# Side-chain replacements in a minibinder against acyl carrier protein

The target is a bacterial acyl carrier protein.

Target sequence: MTDTTVGRVSEVVAHVLELDVRTLDADTRLFGALPELDSLAVLELIAALEDRFGFVFDPDDVSGDAFESIGTLAALVDSRL

Starting binder sequence: SNFSKKEALEILARGLDAFFEVPAAKGTPAAKEFIRALLEYVHGSDTSPEALQRLANAALSFLPEAKRLKAEEEARNGQ

Co-folded model of the target and the binder:
């Protein structure tokens, strides 16, 4: 469901990158697939997700596969709720 | 090492590109130090020029490892 964690993560990504949320779904690749996701956007996205969902990424979260897609990122977020 | 803000951000961009494009590099100690510095910058109240310098330095320490691992993968794949 787009109004679940996938939908909520998609809204954060769309806001940070100034994209239309309707173009995003669980299969949307983040790394290497969105030209808007440059180095500063990565910093902003991490901060926005932490603020929106009330948790803190650690280095192992970033080093894993969580940022491969919106779906993998939503799965990490779900595991922390 | 003292980088201008523009130089430090360019170094950071190179580090992030390498980090996400070379999967074998993600598990190295240099990669973990780079990501730790990144998160400290994002999380910390310290957004000073010194904090940005530390992040850029961590990226510079990571980049040779990523380059080496990428070259090893290419050599393996080129056979």
């Amino acid at each position: 469901m787009t109004d679940t964690t996938v939908g909520r993560v998609s809204e954060v990504v769309a806001h940070v990158l100034e994209l239309d949320v309707r173009t995003l779904d669980a299969d949307t690749r983040l790394f290497g697939a969105l030209p808007e996701l440059d180095s500063l956007a990565v910093l902003e996205l991490i901060a926005a997700l932490e603020d929106r969902f009330g948790f803190v990424f650690d280095p192992d979260d970033v080093s894993g596969d969580a940022f491969e897609s919106i779906g993998t990122l939503a799965a990490l977020v779900d595991s922390r709720l | 090492s003292n980088f201008s803000k523009k130089e430090a951000l360019e170094i950071l961009a190179r580090g992030l590109d390498a980090f996400f494009e070379v999967p074998a590099a993600k598990g190295t100690p240099a990669a973990k130090e780079f990501i730790r510095a990144l998160l400290e910058y994002v999380h910390g109240s310290d957004t000073s020029p010194e904090a940005l310098q530390r992040l850029a330095n961590a990226a510079l320490s990571f980049l040779p490892e990523a380059k080496r691992l990428k070259a090893e993968e290419e050599a393996r794949n080129g056979q």

All structures and effects described here are computed predictions, and none rests on a binding measurement.

## Step 1: L12T, F20M, L38F and H43V

The predicted effect on affinity of the binder replacements L12T, F20M, L38F and H43V is strongly detrimental. The starting design remains the template, meaning the best design so far. In it, L12 touches target S39, F20 target F31 and F67, and L38 target L43, while H43 hydrogen-bonds to target E50. The variant cannot be placed reliably, so its contacts offer no explanation, although valine could not keep that hydrogen bond.

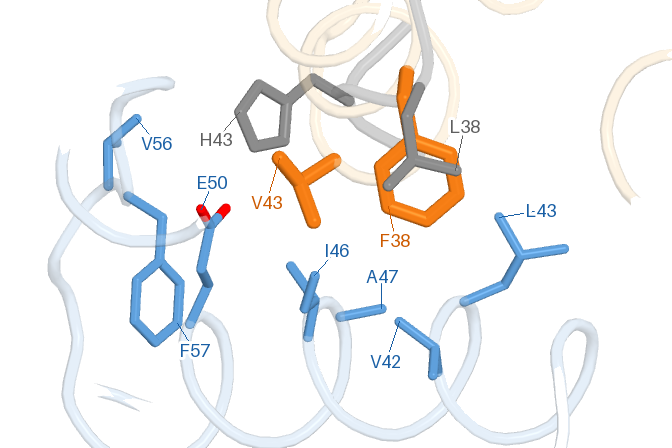
H43V and L38F near target L43, I46 and E50, with old side chains in gray, new ones in orange and target residues in blue. These views use one predicted model apiece and draw its polar contacts as dashes; the text counts only contacts that most of the models share.

## Step 2: F20I and L39V

Relative to the template, the F20I and L39V variant is expected to reduce binding greatly. Binder L39 normally sits among target I46, F57, D58, P59 and V62. No dependable binding geometry emerges for the variant. Both replacements shrink an interface side chain and branch it next to the backbone, which may leave hydrophobic surfaces poorly covered.

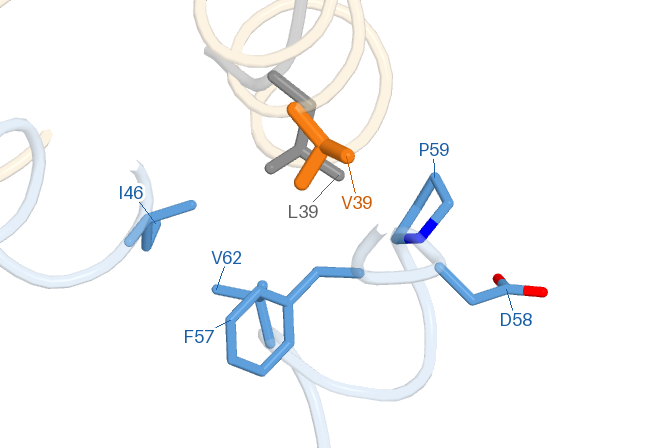
L39V among target I46, F57, D58, P59 and V62.

## Step 3: L12I, G15A, H43R and A75K

The modelled effect of L12I, G15A, H43R and A75K on binding, judged against the template, is a reduction. R43 forms a salt bridge with target E50 and a hydrogen bond to the target F57 backbone, and binder A13 and D17 gain hydrogen bonds to target S39. However, position 12 loses target S39 and binder Y41 loses target L43, while positions 15 and 75 make no lasting contact before or after. The added polar bonds may fail to offset the lost packing.

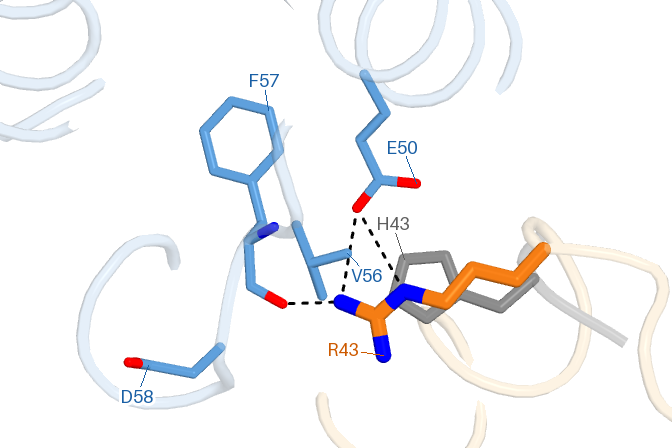
H43R beside target E50, V56, F57 and D58.

## Step 4: L39I

For L39I, the computed effect on affinity is detrimental. Leucine occupies the pocket around target I46, F57 and V62, whereas the isoleucine variant has no trustworthy placement. The two side chains are equal in size and similarly hydrophobic, so the pocket probably selects for shape, favoring a branch farther from the backbone.

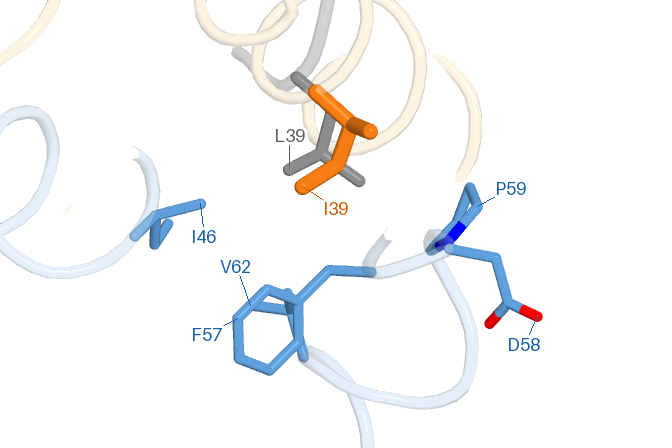
L39I with target I46, F57, P59 and V62.

## Step 5: Y41K and H43S

The Y41K and H43S variant is predicted to bind more weakly than the template. It removes the tyrosine lying against target L43 and the histidine bonded to target E50. The new contacts are uncertain, but lysine lacks a flat packing face and serine may be too short to reach the glutamate. Either could account for the loss.

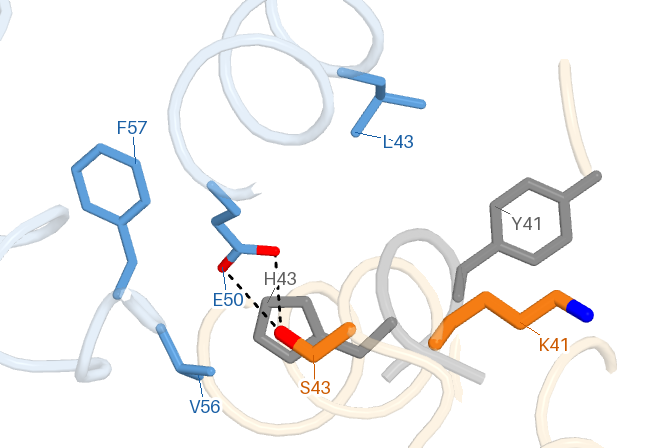
H43S and Y41K near target L43, E50, V56 and F57.

## Step 6: L12V

Judged against the template, the expected effect of L12V on binding is neutral, and the replacement is not kept. Valine gives up leucine's contact with target S39, and binder Y41 leaves target L43. In exchange, binder A13 and D17 hydrogen-bond to target S39, and F20 reaches target V42. These shifts may roughly cancel, suggesting that leucine is dispensable here.

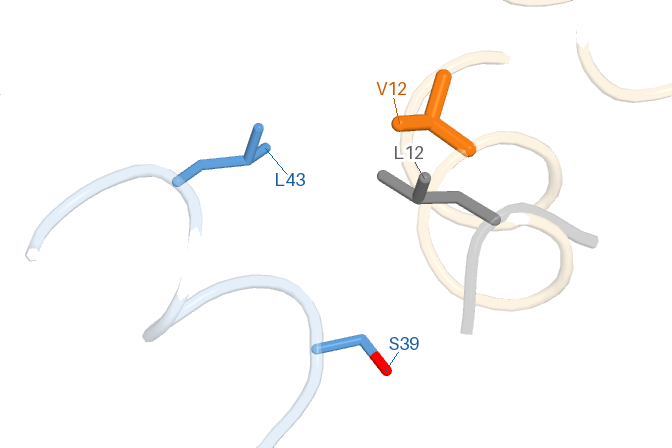
L12V near target S39 and L43.

## Step 7: K26E

The predicted effect of K26E on affinity is beneficial, and this variant becomes the template. In a binder loop, K26 only grazes target S63 and G64, whereas E26 rests against the serine and hydrogen-bonds to the glycine backbone. A carboxylate can accept a bond from a backbone amide, which lysine's side chain cannot do. Binder A13, D17, F20 and Y41 shift as they do in the neutral step 6, so the new loop contacts are the likelier source of the gain.

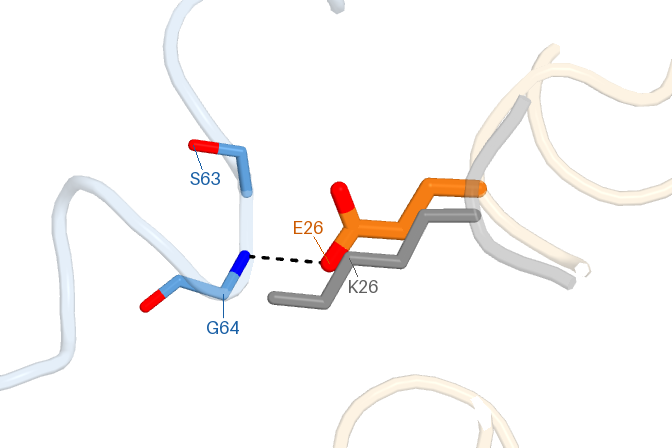
K26E beside target S63 and G64.

## Step 8: A13R

Relative to the template, A13R does essentially nothing to modelled binding and is not retained. Binder position 13 bonds to target S39 through its backbone, which alanine and arginine both provide. Arginine adds some packing against that serine, apparently too little to matter.

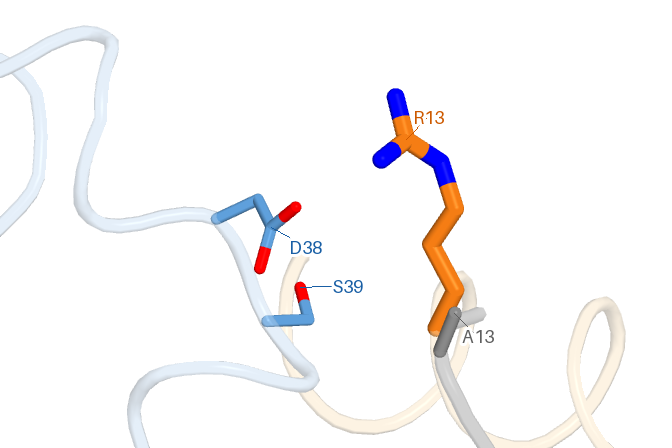
A13R next to target D38 and S39.

## Step 9: L16M, F19Y, L38R and L39R

The computed effect of L16M, F19Y, L38R and L39R on binding is a large reduction from the template. There, L16 meets target S39, F19 covers target V62 and S63, and L38 and L39 lie on the patch around target L43 and I46. The variant has no credible bound arrangement. Placing two charged arginines on that largely nonpolar surface is a plausible cause, though it is not isolated.

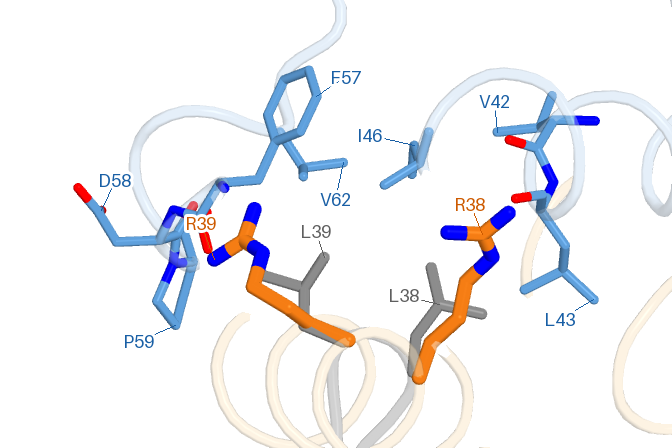
L39R and L38R, laid onto the template's pose, with target L43, I46, F57 and V62.

## Step 10: L16Y, F19Q, F20I and E26S

For L16Y, F19Q, F20I and E26S together, the expected effect on affinity is severely detrimental. The binder loses the F19 ring on target V62 and S63, the F20 ring among target F31, V42, G64 and F67, and the glutamate from step 7. It also gains bulk at the position facing target S39. With no reliable model of the complex, these possible costs cannot be separated.

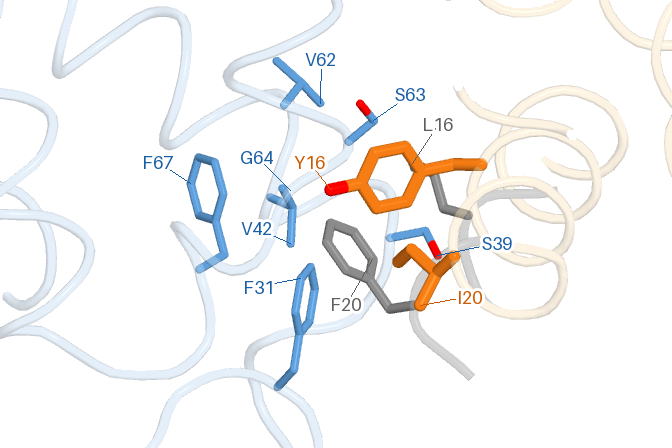
F20I and L16Y with target F31, S39, V42 and F67.

## Step 11: L12V and T47R

The L12V and T47R variant is predicted to improve binding, and both replacements enter the template. Loop residue T47 has no persistent partner, but the longer, positively charged R47 forms a salt bridge with target E44. L12, which by now contacts target L40 and L43, gives way to a valine that just brushes L40, and binder A13 gains packing on that target leucine. Since L12V alone is neutral in step 6, the salt bridge is the probable benefit, although that comparison uses an earlier template.

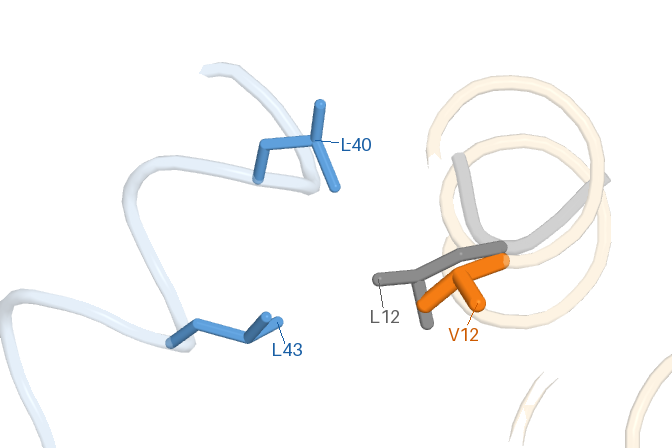
L12V near target L40 and L43.

## Step 12: F19L and H43N

Judged against the template, the modelled effect of F19L and H43N on binding is a sharp reduction. L19 keeps only a marginal contact with target V62, where phenylalanine covers both V62 and S63. N43 still hydrogen-bonds to target E50 but lacks histidine's packing on target V56. Binder F20 picks up target S63, while L39 loses target I46. Keeping the hydrogen bond thus seems insufficient when both rings are removed.

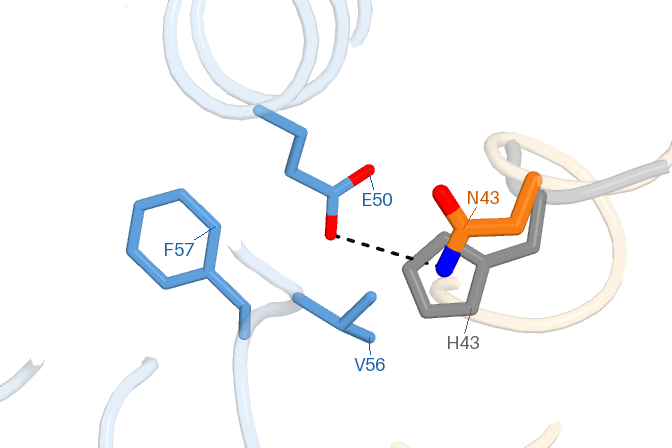
H43N beside target E50, V56 and F57.

## Step 13: L16G, R36M, L39F and H43R

The computed effect on affinity of L16G, R36M, L39F and H43R is strongly detrimental. The variant's position on the target is unresolved, so only tentative reasons are available. Glycine removes the side chain touching target S39 and may destabilize the first helix, phenylalanine may crowd the pocket that holds L39, and arginine replaces the histidine at target E50 and V56. Binder R36 only skims target P59 and has little contact to lose.

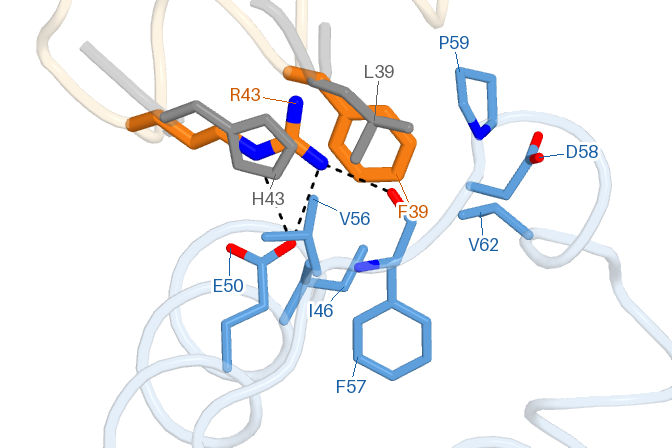
L39F and H43R with target I46, E50, F57 and V62.

## Step 14: F20I and L38V

Compared with the template, the F20I and L38V variant is expected to bind far more weakly. Of the target residues around F20, namely F31, V42, G64 and F67, isoleucine retains only F31. V38 still meets target L43, which binder L16 now also touches, while L39 loses target I46. The contacts point toward the missing aromatic ring, but a cost from the smaller V38 cannot be excluded.

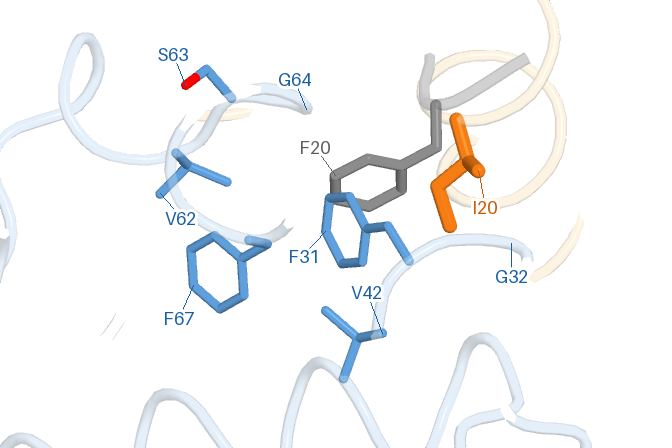
F20I among target F31, V42, G64 and F67.

## Step 15: L16W

The predicted effect of L16W on binding, against the template, is a reduction. Tryptophan extends leucine's contact with target S39 to target V42 and V62. At the same time, binder F20 loses target V42 and L39 loses target I46. The large indole appears to make its contacts at the expense of well-placed neighbors.

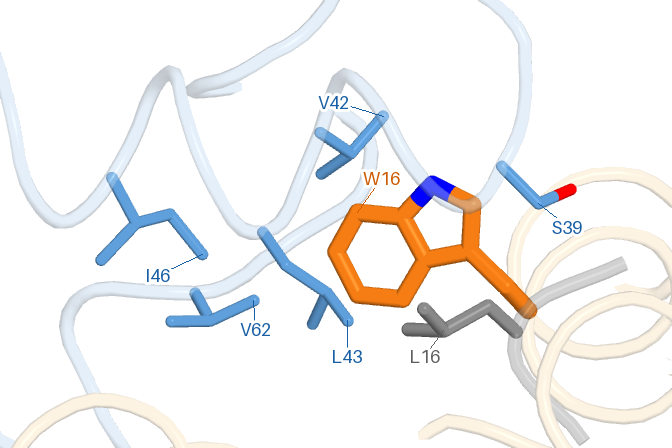
L16W with target S39, V42, I46 and V62.

## Step 16: L16I, D46P, E74A and G78N

For L16I, D46P, E74A and G78N, the modelled effect on affinity is beneficial, and all four pass into the template. I16 keeps target S39 and adds target V42 and L43 without displacing other contacts, suggesting that a compact branched side chain suits this spot. The other positions have no stable target contact before or after. They could still contribute, for example if proline stiffens the loop carrying R47, so the gain belongs to the set.

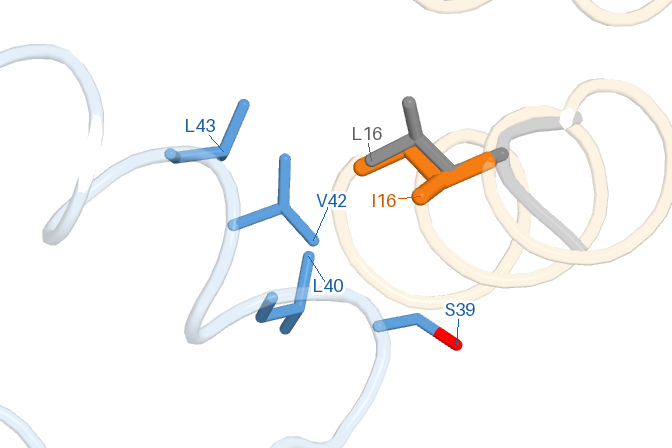
L16I beside target S39, L40, V42 and L43.

## Step 17: V42F

Relative to the template, the binder replacement V42F greatly reduces computed binding. Phenylalanine touches target L43 and A47, just as valine does. Elsewhere, binder L9, L39 and Y41 lose target L40, I46 and L43, respectively. Such scattered losses suggest that the ring wedges the two proteins apart where there is room only for a small side chain.

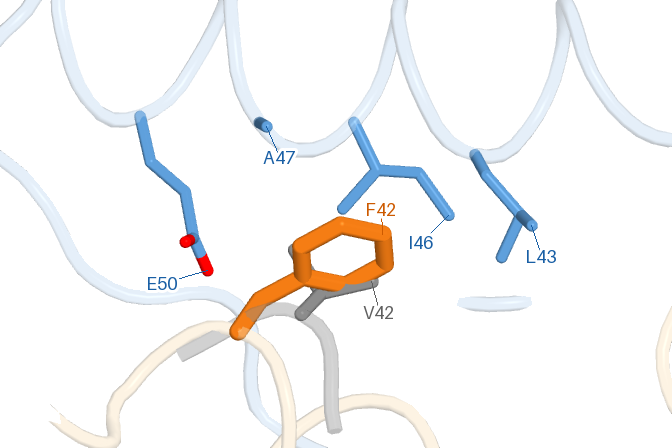
Binder V42F facing target L43, I46, A47 and E50.

## Step 18: L38Q

The expected effect of L38Q on binding, judged against the template, is a reduction. Glutamine stays in touch with target L43, but binder L39 loses target I46 and V62, and binder V42 loses target A47. A new contact between V12 and target L40 apparently does not compensate. A polar amide is probably a poor partner for the target leucine and may loosen the adjacent packing.

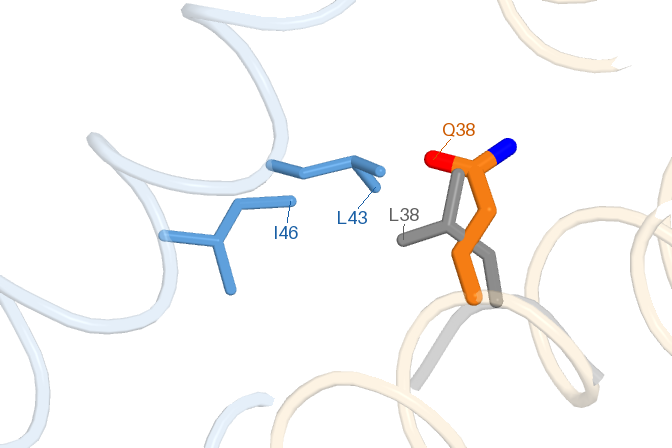
L38Q near target L43 and I46.

## The final design and what the predictions favor

The best design is the template from step 16, which is predicted to bind far better than the start. It carries L12V, L16I, K26E, D46P, T47R, E74A and G78N.

Final binder sequence: SNFSKKEALEIVARGIDAFFEVPAAEGTPAAKEFIRALLEYVHGSPRSPEALQRLANAALSFLPEAKRLKAEEAARNNQ

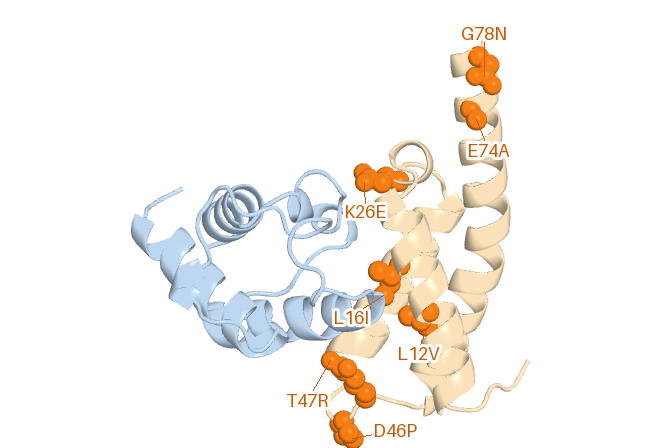
The final complex, with the target in pale blue, the binder in pale orange and side chains that differ from the start as orange spheres.

The predictions favor a closely fitted hydrophobic center. On the binder's second helix, this means leucine at 39 for the pocket around target I46, F57 and V62, a nonpolar leucine at 38 against target L43, and a small valine at 42 against target L43 and A47. Single replacements support each of these choices. On the first helix, the favored residues are a compact isoleucine at 16, phenylalanine at 19 over target V62 and S63, and phenylalanine at 20 among target F31, V42, G64 and F67. The case for these rests mainly on combined replacements.

Around this center, the predictions favor polar side chains with specific partners: glutamate at 26 for the target G64 backbone, probably arginine at 47 for target E44, and histidine at 43 for target E50, although that histidine is never varied alone. Binder D17 and the backbone at 13 hold target S39, while the side chains at 12 and 13 tolerate some change.

The models disfavor large rings at binder positions 16 and 42, polar or charged groups on the hydrophobic patch, loss of the phenylalanines, and even a shift in branching at 39. An added contact appears most useful when the existing packing, particularly that of L39, stays intact.